# An antibody Fv against a Chlamydia sigma regulatory factor-histidine kinase

The starting design was an antibody Fv whose heavy chain (HC) and light chain (LC) lay across several helices and an adjoining loop of the Chlamydia sigma regulatory factor-histidine kinase. All structures and binding outcomes here were computed, and none came from an assay.

Target sequence: MTFSEGEQVFPATLQDLYPMLDFVKRAGVHCNCTQKKLSKLELACEELLLNIITHAYKGLPSTGWIRILCTETPDALLVRITDHGPAFNPITASPDIMRLDLPIEQRRIGGLGIFLAKYSVDVFDYERVNDTNVVTLTLYTKPHNS

Starting design: VH: QVQLQESGPGLVKPSETLSLTCTVSGFSDAIHLDHWVRQAPGKGLEWLGVIIDGEPWSYNTPFTSRLTISVDTSKNQFSLKLSSVTAADTAVYYCARKEAHRDFHWGQGTLVTVSS VL: EIVLTQSPDFQSVTPKEKVTITCRASQSIDFYLHWYQQKPDQSPKLLIKHGTYLASGIPSRFSGSGSGTDFTLTINSLEAEDAATYYCQQTYFGVQTFGQGTKLEIK

Backbone model:
């Protein structure tokens, strides 16, 4: 059951980065997410969106697009980010960031931006669907109630 | 509106442990990256370590055996300890915070001199 | 480990001239390069983030370009207050590094 849902398509440009982040922020405010959870979601989205803006459409003749779908459920906010660039799975592209269980003196982190995105949300999923990349970020909004 | 302030002894003897604390005021709920950076007199900036969202995360490689970073969230503080210091560790020490949306805030710095 | 090499180390410049400072990374850091200004006895101040994005409150005479390994900071029409040391910083890896610095002096 969905409490609310919002979708918007943006040009994949740096000029539109903050409008995209603002769209996500408004969805989080509507969900009554804590300020800390909102900041984590914004960091994750920022790193993913910068990655898409910089790399996904490089060398293509036209400006690409980014679709952002925000879905509120009783337990979570889901942010789905879609682009139509070449297949790119950020989860498999940065496997060394999965070493979060090591003591700090042993941690070696490549690709800090993607690591910060994964660290900041509760679930980070990727799929390739109909020639698009779809990343789904899930932020659990703790059930308060009752 | 976030402000950072370094504190600790300005003079440390060789072979002892340098200990500094960064106090954060102007409360922020945003996720953030906190750094320790130093600058020897007349030299460039040298990164020491990073804390991600209150957890010490990574140290600059030359310091991994001597450096300990700790966090006290109840006091809005994070600290640096550098053991076995020498004159080469004389520097201005800064703490800095990068918030979401890429705002960077630096403390004013504190000079630590390592001398007999 | 990523080494950032700036050029030049020092430059004496006349007001209103265009100044270009370069930063070269020893391996690709994508767009995770940032530029700082540090005036004597002050903390560093962020100028440019992610290679090209002007930080809040920074005058438009500052600009950045580049990605991958080669980055440039440009000051169009230098002002006297721009006399400072400039540093690049990479944040692509968890171990972060700064360039050695470029000192600009007036005249």
């Amino acid at each position: 059951m969905t409490f609310s849902e919002g979708e918007q398509v943006f040009p994949a440009t740096l000029q539109d980065l903050y409008p995209m982040l603002d769209f996500v922020k408004r969805a989080g405010v509507h969900c009554n997410c804590t300020q800390k959870k909102l900041s984590k979601l914004e960091l994750a989205c920022e790193e993913l969106l910068l990655n898409i803006i910089t790399h996904a459409y490089k060398g293509l003749p036209s400006t690409g697009w980014i679709r952002i779908l925000c879905t509120e459920t009783p337990d979570a906010l889901l942010v789905r980010i879609t682009d139509h660039g070449p297949a790119f799975n950020p989860i498999t592209a940065s496997p060394d960031i999965m070493r979060l269980d090591l003591p700090i003196e042993q941690r070696r982190i490549g690709g800090l931006g993607i690591f910060l995105a994964k660290y900041s949300v509760d679930v980070f999923d990727y799929e390739r669907v109909n020639d698009t990349n779809v990343v789904t970020l899930t932020l659990y909004t703790k059930p308060h109630n009752s | 509106q976030v402000q950072l302030q370094e504190s600790g002894p300005g003079l440390v003897k060789p072979s002892e442990t340098l200990s500094l604390t960064c106090t954060v005021s102007g409360f922020s709920d945003a996720i953030h990256l906190d750094h320790w950076v130093r600058q020897a007199p007349g030299k460039g900036l040298e990164w020491l370590g990073v804390i991600i969202d209150g957890e010490p995360w990574s140290y600059n490689t030359p310091f991994t055996s001597r450096l300990t970073i700790s966090v006290d969230t109840s006091k809005n503080q994070f600290s640096l300890k550098l053991s076995s210091v020498t004159a080469a560790d004389t520097a201005v020490y800064y703490c800095a915070r990068k918030e979401a949306h890429r705002d960077f805030h630096w403390g004013q710095g504190t000079l630590v001199t390592v001398s007999s | 480990e990523i080494v950032l090499t700036q050029s030049p180390d020092f430059q004496s410049v006349t007001p209103k001239e265009k100044v270009t400072i370069t930063c070269r990374a020893s391996q690709s850091i994508d767009f995770y390069l940032h530029w700082y200004q540090q005036k004597p006895d002050q903390s560093p101040k962020l100028l440019i983030k992610h290679g090209t994005y002007l930080a809040s409150g920074i005058p438009s005479r500052f600009s950045g370009s580049g990605s991958g390994t080669d980055f440039t900071l440009t000051i169009n029409s230098l002002e006297a207050e721009d006399a400072a040391t400039y540093y690049c910083q990479q944040t692509y890896f968890g171990v972060q590094t700064f360039g050695q610095g470029t000192k600009l002096e007036i005249k």

Numbering is sequential along each chain. Binder residues carry HC or LC, and unprefixed residues belong to the target.

HC Ile31 rested on the helical residues Lys40 and Leu43, and HC Ile52 covered Phe115, Leu116 and Tyr119. HC Trp57, HC Tyr59 and the third LC loop met the target loop spanning Leu100 to Gly111. LC Tyr32 hydrogen-bonded to Glu47, while LC His50 and LC Tyr53 lay over Leu50, Leu14 and Tyr18. Each round mutated the best design so far, called the parent sequence.

## Contacts around Leu43, Leu50 and Tyr119

Round 1 combined HC serine 58 to asparagine, LC aspartate 30 to asparagine and LC histidine 50 to methionine. The variant was the weaker predicted binder. Of the three original residues, only LC His50 had made substantial contact, with Leu50. The variant could not be placed reliably, leaving the cause open.

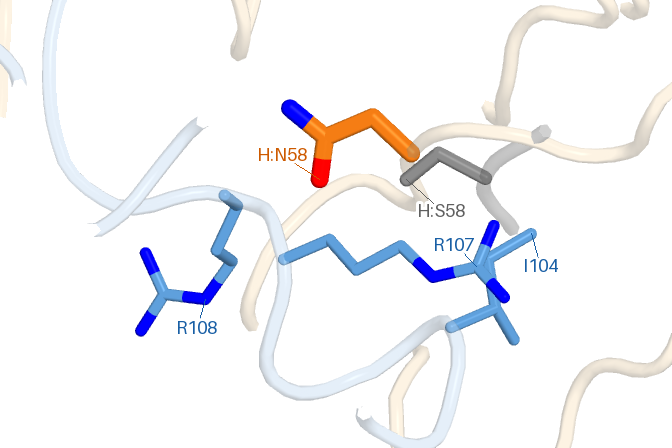
HC serine 58 to asparagine, with the old side chain gray, the new one orange, and target residues Ile104, Arg107 and Arg108 blue. Only one of the repeated predictions is pictured each time, with dashes for its possible hydrogen bonds; the text counts only contacts that most of the models share.

In round 2, the predicted outcome of HC isoleucine 31 to asparagine, HC glutamate 55 to phenylalanine and HC histidine 101 to serine was a loss. No dependable pose emerged, though a small polar amide may have been a poor substitute for isoleucine against Leu43 and Lys40.

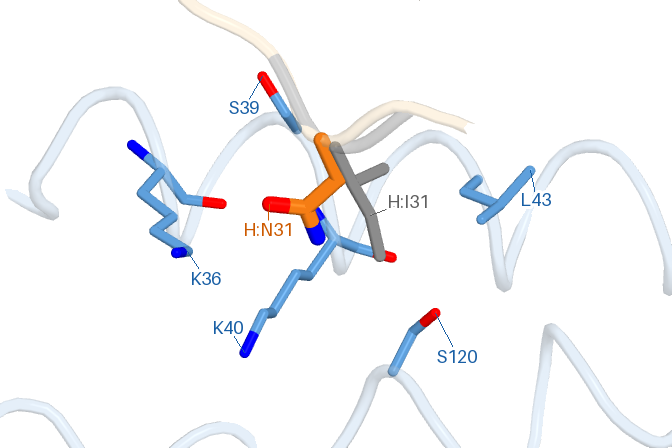
HC isoleucine 31 to asparagine, laid onto the parent's pose near Lys40 and Leu43.

With HC leucine 33 to arginine, HC arginine 102 to leucine and LC phenylalanine 31 to leucine, the round 3 design was expected to bind worse. HC Leu33 had touched Leu116, and LC Phe31 had covered Leu50, Asn51 and Thr54. A charge beside Leu116 was plausibly costly, but the new geometry was uncertain.

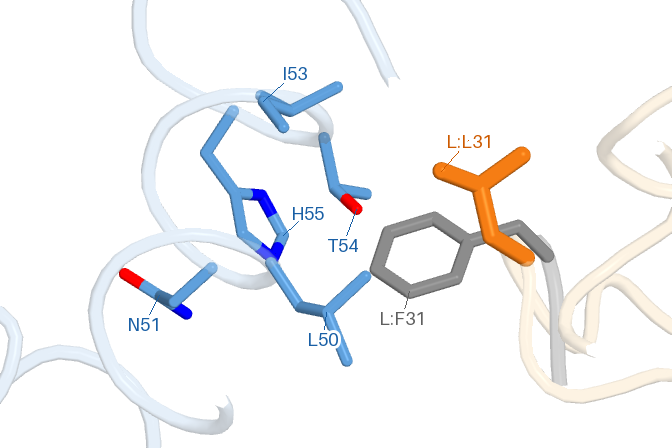
LC phenylalanine 31 to leucine near Leu50, Asn51 and Thr54.

Round 4 made one mutation, HC aspartate 53 to isoleucine, and predicted binding declined. The aspartate had only grazed Lys36, Lys40 and Tyr119. Although the variant had no trustworthy pose, the result suggested that a negative charge near two lysines was useful even without close contact.

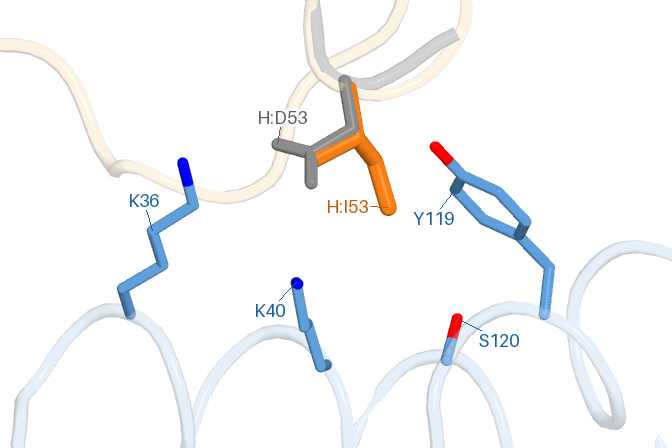
HC aspartate 53 to isoleucine, laid onto the parent's pose near Lys36, Lys40 and Tyr119.

In round 5, HC isoleucine 31 to leucine, LC aspartate 30 to glycine and LC tyrosine 32 to lysine were together beneficial for predicted binding. HC Leu31 kept Lys40 and Leu43 and added packing and a backbone hydrogen bond with Ser39. LC Lys32 replaced a hydrogen bond to Glu47 with a salt bridge, while LC Gly30 stayed peripheral. Elsewhere, LC His50 gained Tyr18 and Glu46, and HC Leu33 lost its packing against Leu116. No single mutation could be credited, and all three entered the parent sequence.

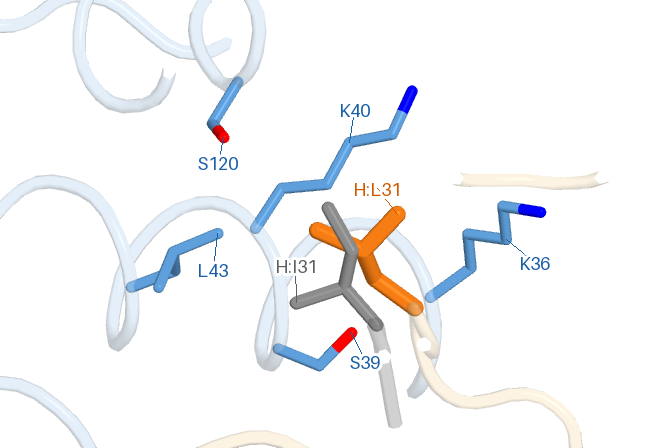
HC isoleucine 31 to leucine beside Ser39, Lys40 and Leu43.

Round 6 brought HC leucine 31 to valine, LC phenylalanine 31 to methionine and LC histidine 50 to alanine. All told, the variant was predicted to bind far more weakly. Alanine could not reproduce the histidine's hydrogen bonds to Tyr18 and Glu46, and valine had less reach than leucine, but without a reliable pose these explanations remained tentative.

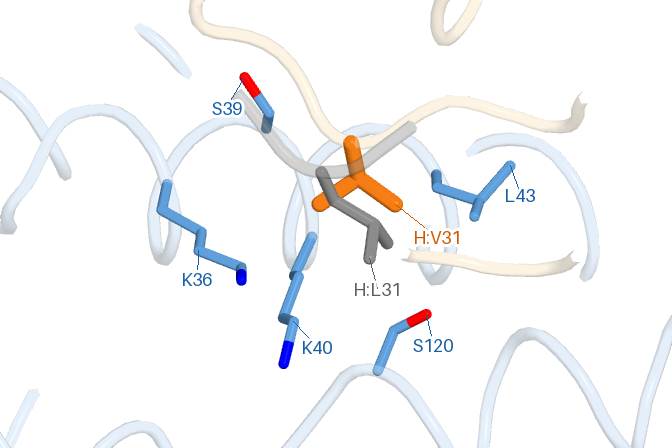
HC leucine 31 to valine beside Ser39, Lys40 and Leu43.

## Tyr18 and the acidic helix face

The round 7 variant, built with HC alanine 30 to arginine, HC serine 58 to arginine and LC tyrosine 53 to isoleucine, was the weaker predicted binder. HC Arg30 paired with Glu42 but approached the like-charged Lys25, and HC Arg58 reached Glu105 and Ile109. LC Ile53 still covered Leu14 and Tyr18 but lacked the tyrosine's hydrogen bonds to the backbone of Leu14 and Gln15. Repulsion and lost bonds may have outweighed the additions.

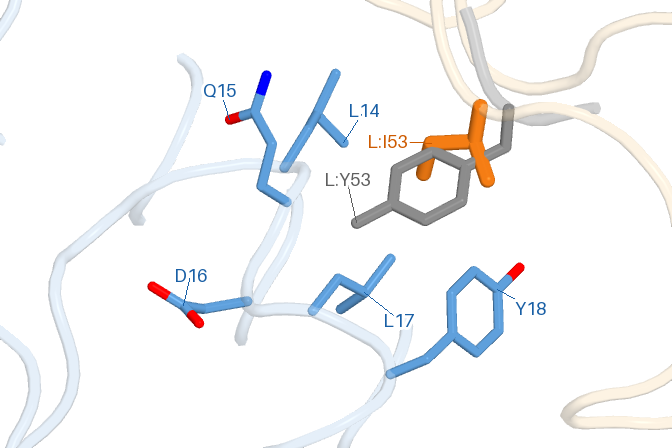
LC tyrosine 53 to isoleucine near Leu14, Gln15 and Tyr18.

In round 8, HC serine 58 to isoleucine and LC lysine 32 to tyrosine produced essentially no predicted change, so the parent sequence stood. HC Ile58 remained marginal. The restored tyrosine hydrogen-bonded to Glu47 and leaned on Leu50, perhaps compensating for the missing salt bridge.

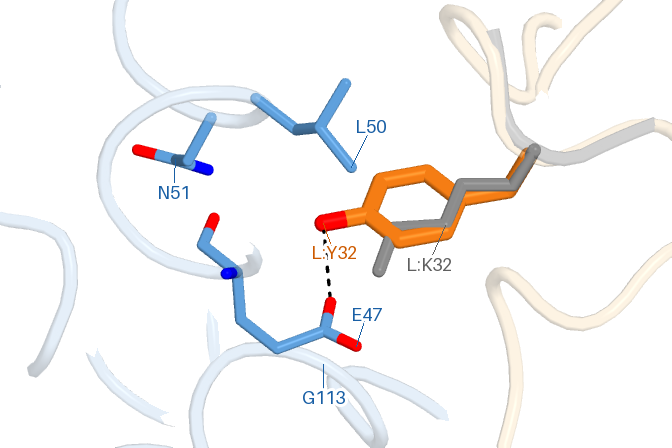
LC lysine 32 to tyrosine beside Glu47 and Leu50.

With HC histidine 101 to alanine, the round 9 design was expected to bind better. The histidine had lain against Leu21 and Glu42, whereas alanine sat against Glu42 and Glu46. Neighboring HC Arg102 gained a salt bridge to Glu42, and HC Thr64 met Glu105. Removing the ring probably let the binder loop settle against the acidic helix. The alanine was carried forward.

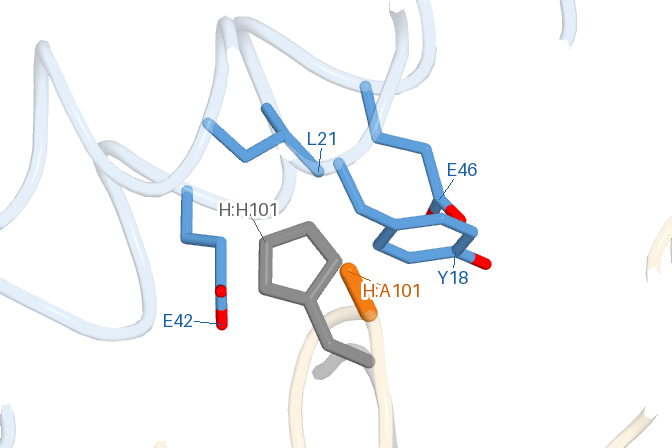
HC histidine 101 to alanine near Leu21, Glu42 and Glu46.

Round 10 introduced HC tyrosine 59 to tryptophan, LC lysine 32 to proline and LC tyrosine 53 to phenylalanine. Predicted binding declined steeply. HC Trp59 lost Ile104, and LC Pro32 lost Glu47 and Leu50, although LC Phe53 spread over Leu14, Leu17 and Tyr18. Proline, which cannot donate a hydrogen bond and restricts the backbone, was a likely contributor.

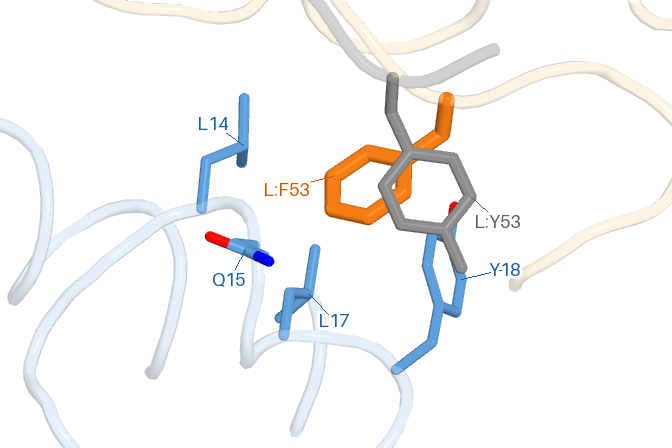
LC tyrosine 53 to phenylalanine near Leu14, Leu17 and Tyr18.

## The target loop and the helical flanks

In round 11, HC aspartate 29 to glutamate, HC tryptophan 57 to glutamate and HC serine 58 to aspartate were harmful to computed binding. The tryptophan had spanned Met98, Leu112, Phe115 and Tyr119, a largely nonpolar surface on which glutamate found no lasting contact. HC Glu29 lost a backbone hydrogen bond with Lys36, and contacts with Ile104, Glu105 and Arg107 also disappeared. HC Asp58 reached Ile109 and Gly110, apparently too little to compensate.

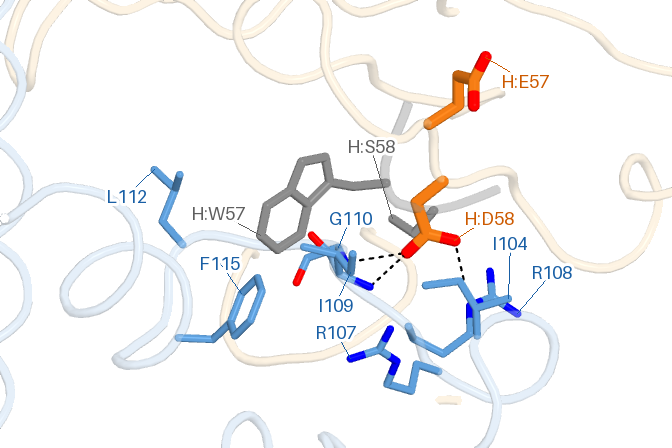
HC tryptophan 57 to glutamate and HC serine 58 to aspartate near Ile109, Gly110, Leu112 and Phe115.

Round 12 combined HC aspartate 29 to tyrosine, HC arginine 102 to asparagine and LC histidine 50 to tryptophan. Overall, modelled binding was far weaker. HC Asn102 gave up the salt bridges to Asp22 and Glu42, HC Tyr29 lost the backbone bond with Lys36, and HC Leu31 released Ser39 and Lys40. LC Trp50 covered more of the surface around Tyr18, but broader packing seemingly could not repay those losses.

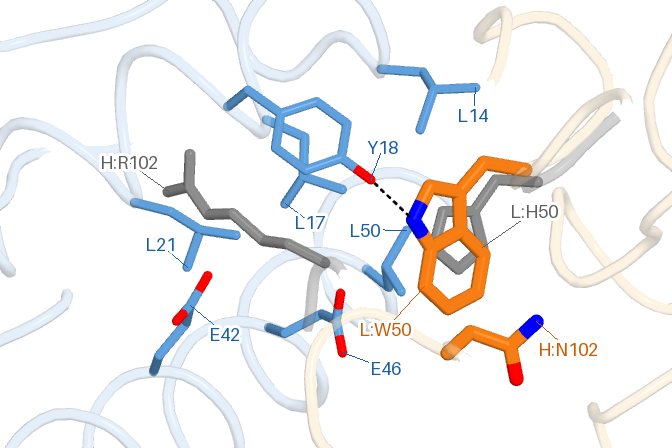
LC histidine 50 to tryptophan and HC arginine 102 to asparagine near Tyr18, Glu42 and Glu46.

The round 13 variant, HC alanine 30 to aspartate, was a weaker predicted binder than the parent sequence. Where alanine had only brushed the helix, aspartate hydrogen-bonded to Ser39, and HC Leu31 lost its backbone bond to that serine. The new bond may simply have displaced an existing one while adding the cost of desolvating a charge.

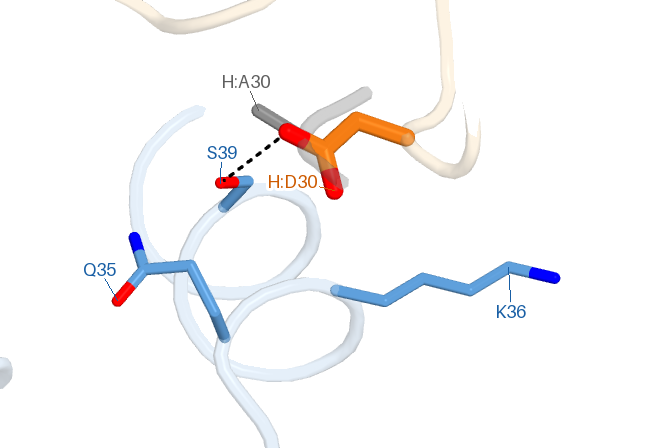
HC alanine 30 to aspartate beside Gln35, Lys36 and Ser39.

In round 14, the computed outcome of HC leucine 33 to valine and LC tyrosine 53 to phenylalanine was a loss. Valine forfeited faint contacts with Leu43 and Leu116, and HC Trp57 lost Leu112, while LC Phe53 covered Leu14 and Tyr18. Either looser packing or the missing hydroxyl could have been responsible.

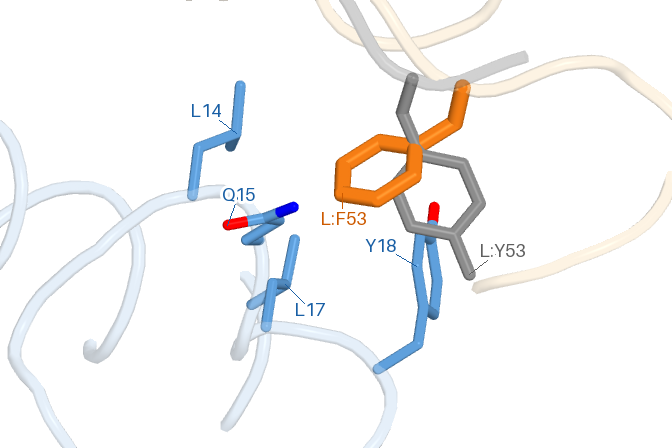
LC tyrosine 53 to phenylalanine beside Leu14 and Tyr18.

With LC phenylalanine 93 to leucine, the round 15 design was expected to bind about equally well, and it was not retained. Leucine kept Gly110 and lost Gly111, suggesting that the aromatic ring contributed little.

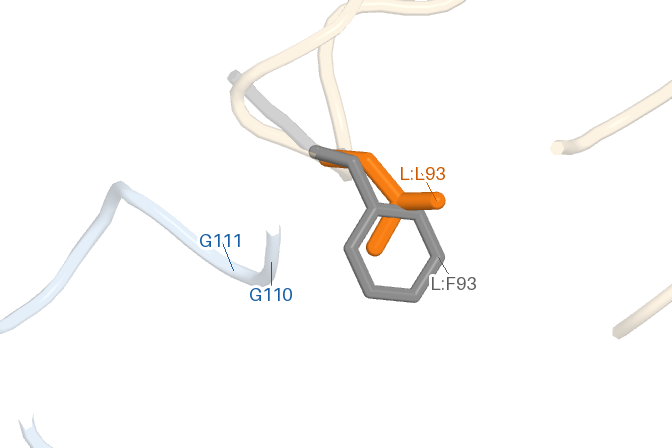
LC phenylalanine 93 to leucine beside Gly110 and Gly111.

Round 16 changed HC isoleucine 52 to leucine, HC arginine 102 to lysine and LC tyrosine 53 to isoleucine. Predicted binding declined. HC Leu52 and LC Ile53 preserved and extended their packing, but HC Lys102 held none of the arginine's contacts with Tyr18, Asp22 and Glu42. Backbone bonds to Lys36 and Arg107 also went. Charge alone may not have replaced arginine's flat, multiply bonding guanidinium group.

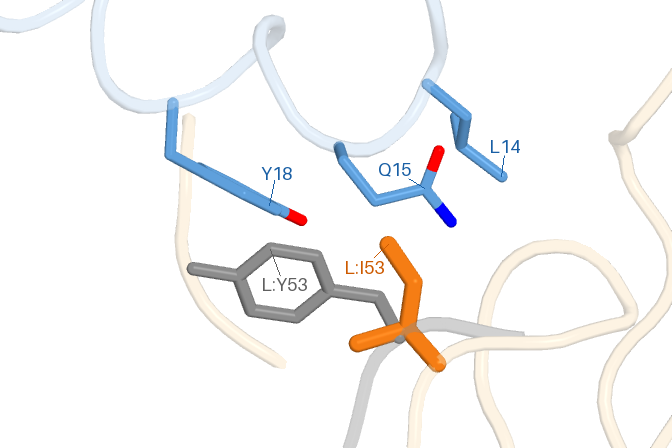
LC tyrosine 53 to isoleucine beside Leu14, Gln15 and Tyr18.

In round 17, LC phenylalanine 31 to leucine and LC phenylalanine 93 to aspartate were beneficial for predicted binding, and both were kept. The first ring had rested on Leu14 and Ile53 and the second on Gly110 and Gly111, yet their replacements only skimmed the target, so local contacts did not explain the gain. Across the interface, HC Asp53 acquired a salt bridge to Lys40 and both packing and a hydrogen bond with Tyr119, possibly because the Fv had shifted.

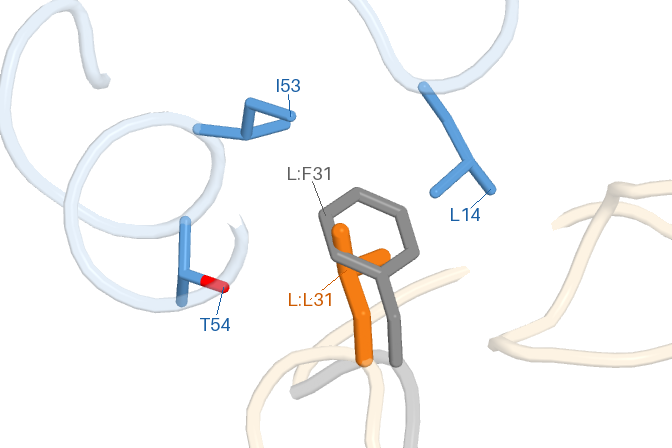
LC phenylalanine 31 to leucine near Leu14, Ile53 and Thr54.

## The whole interface

The round 17 design was the best overall and was predicted to bind far better than the start, with moderate confidence in its modelled interface. Its new residues were HC Leu31, HC Ala101, LC Gly30, LC Leu31, LC Lys32 and LC Asp93.

Final design: VH: QVQLQESGPGLVKPSETLSLTCTVSGFSDALHLDHWVRQAPGKGLEWLGVIIDGEPWSYNTPFTSRLTISVDTSKNQFSLKLSSVTAADTAVYYCARKEAARDFHWGQGTLVTVSS VL: EIVLTQSPDFQSVTPKEKVTITCRASQSIGLKLHWYQQKPDQSPKLLIKHGTYLASGIPSRFSGSGSGTDFTLTINSLEAEDAATYYCQQTYDGVQTFGQGTKLEIK

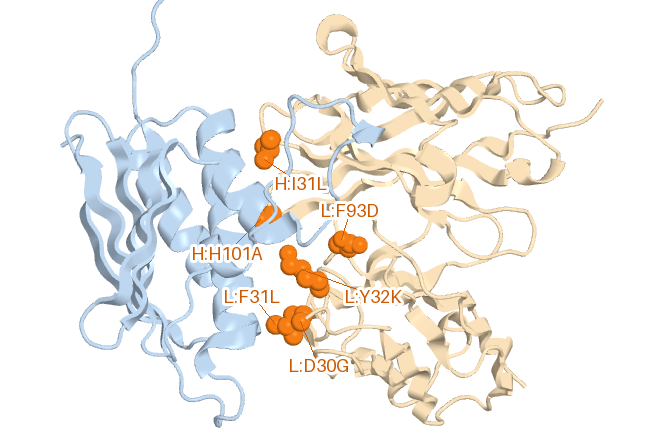
The final complex, with the target pale blue, the binder pale orange and side chains that differ from the start as orange spheres.

The predictions favored matching the charges on the target's helices. HC Arg102 faced Asp22 and Glu42, aided by a small neighbor at HC 101, and HC Lys98 faced Glu46. HC Asp53 answered Lys36 and Lys40, while Glu47 accepted either lysine or tyrosine at LC 32. Single mutations supported the choices at HC 53 and HC 101, while the others rested on contacts or combined changes.

The nonpolar surfaces were best served by HC Leu31 at Leu43, HC Trp57 and HC Ile52 around Phe115 and Leu116, HC Tyr59 at Ile104, and LC His50 and LC Tyr53 around Leu14. Aromatic rings at LC 31 and LC 93 appeared dispensable. The predictions disfavored variants with charge at HC 30 or HC 57, proline at LC 32, or replacements for HC Arg102, LC His50 or LC Tyr53, and they repeatedly disfavored new contacts gained at the expense of existing hydrogen bonds and salt bridges.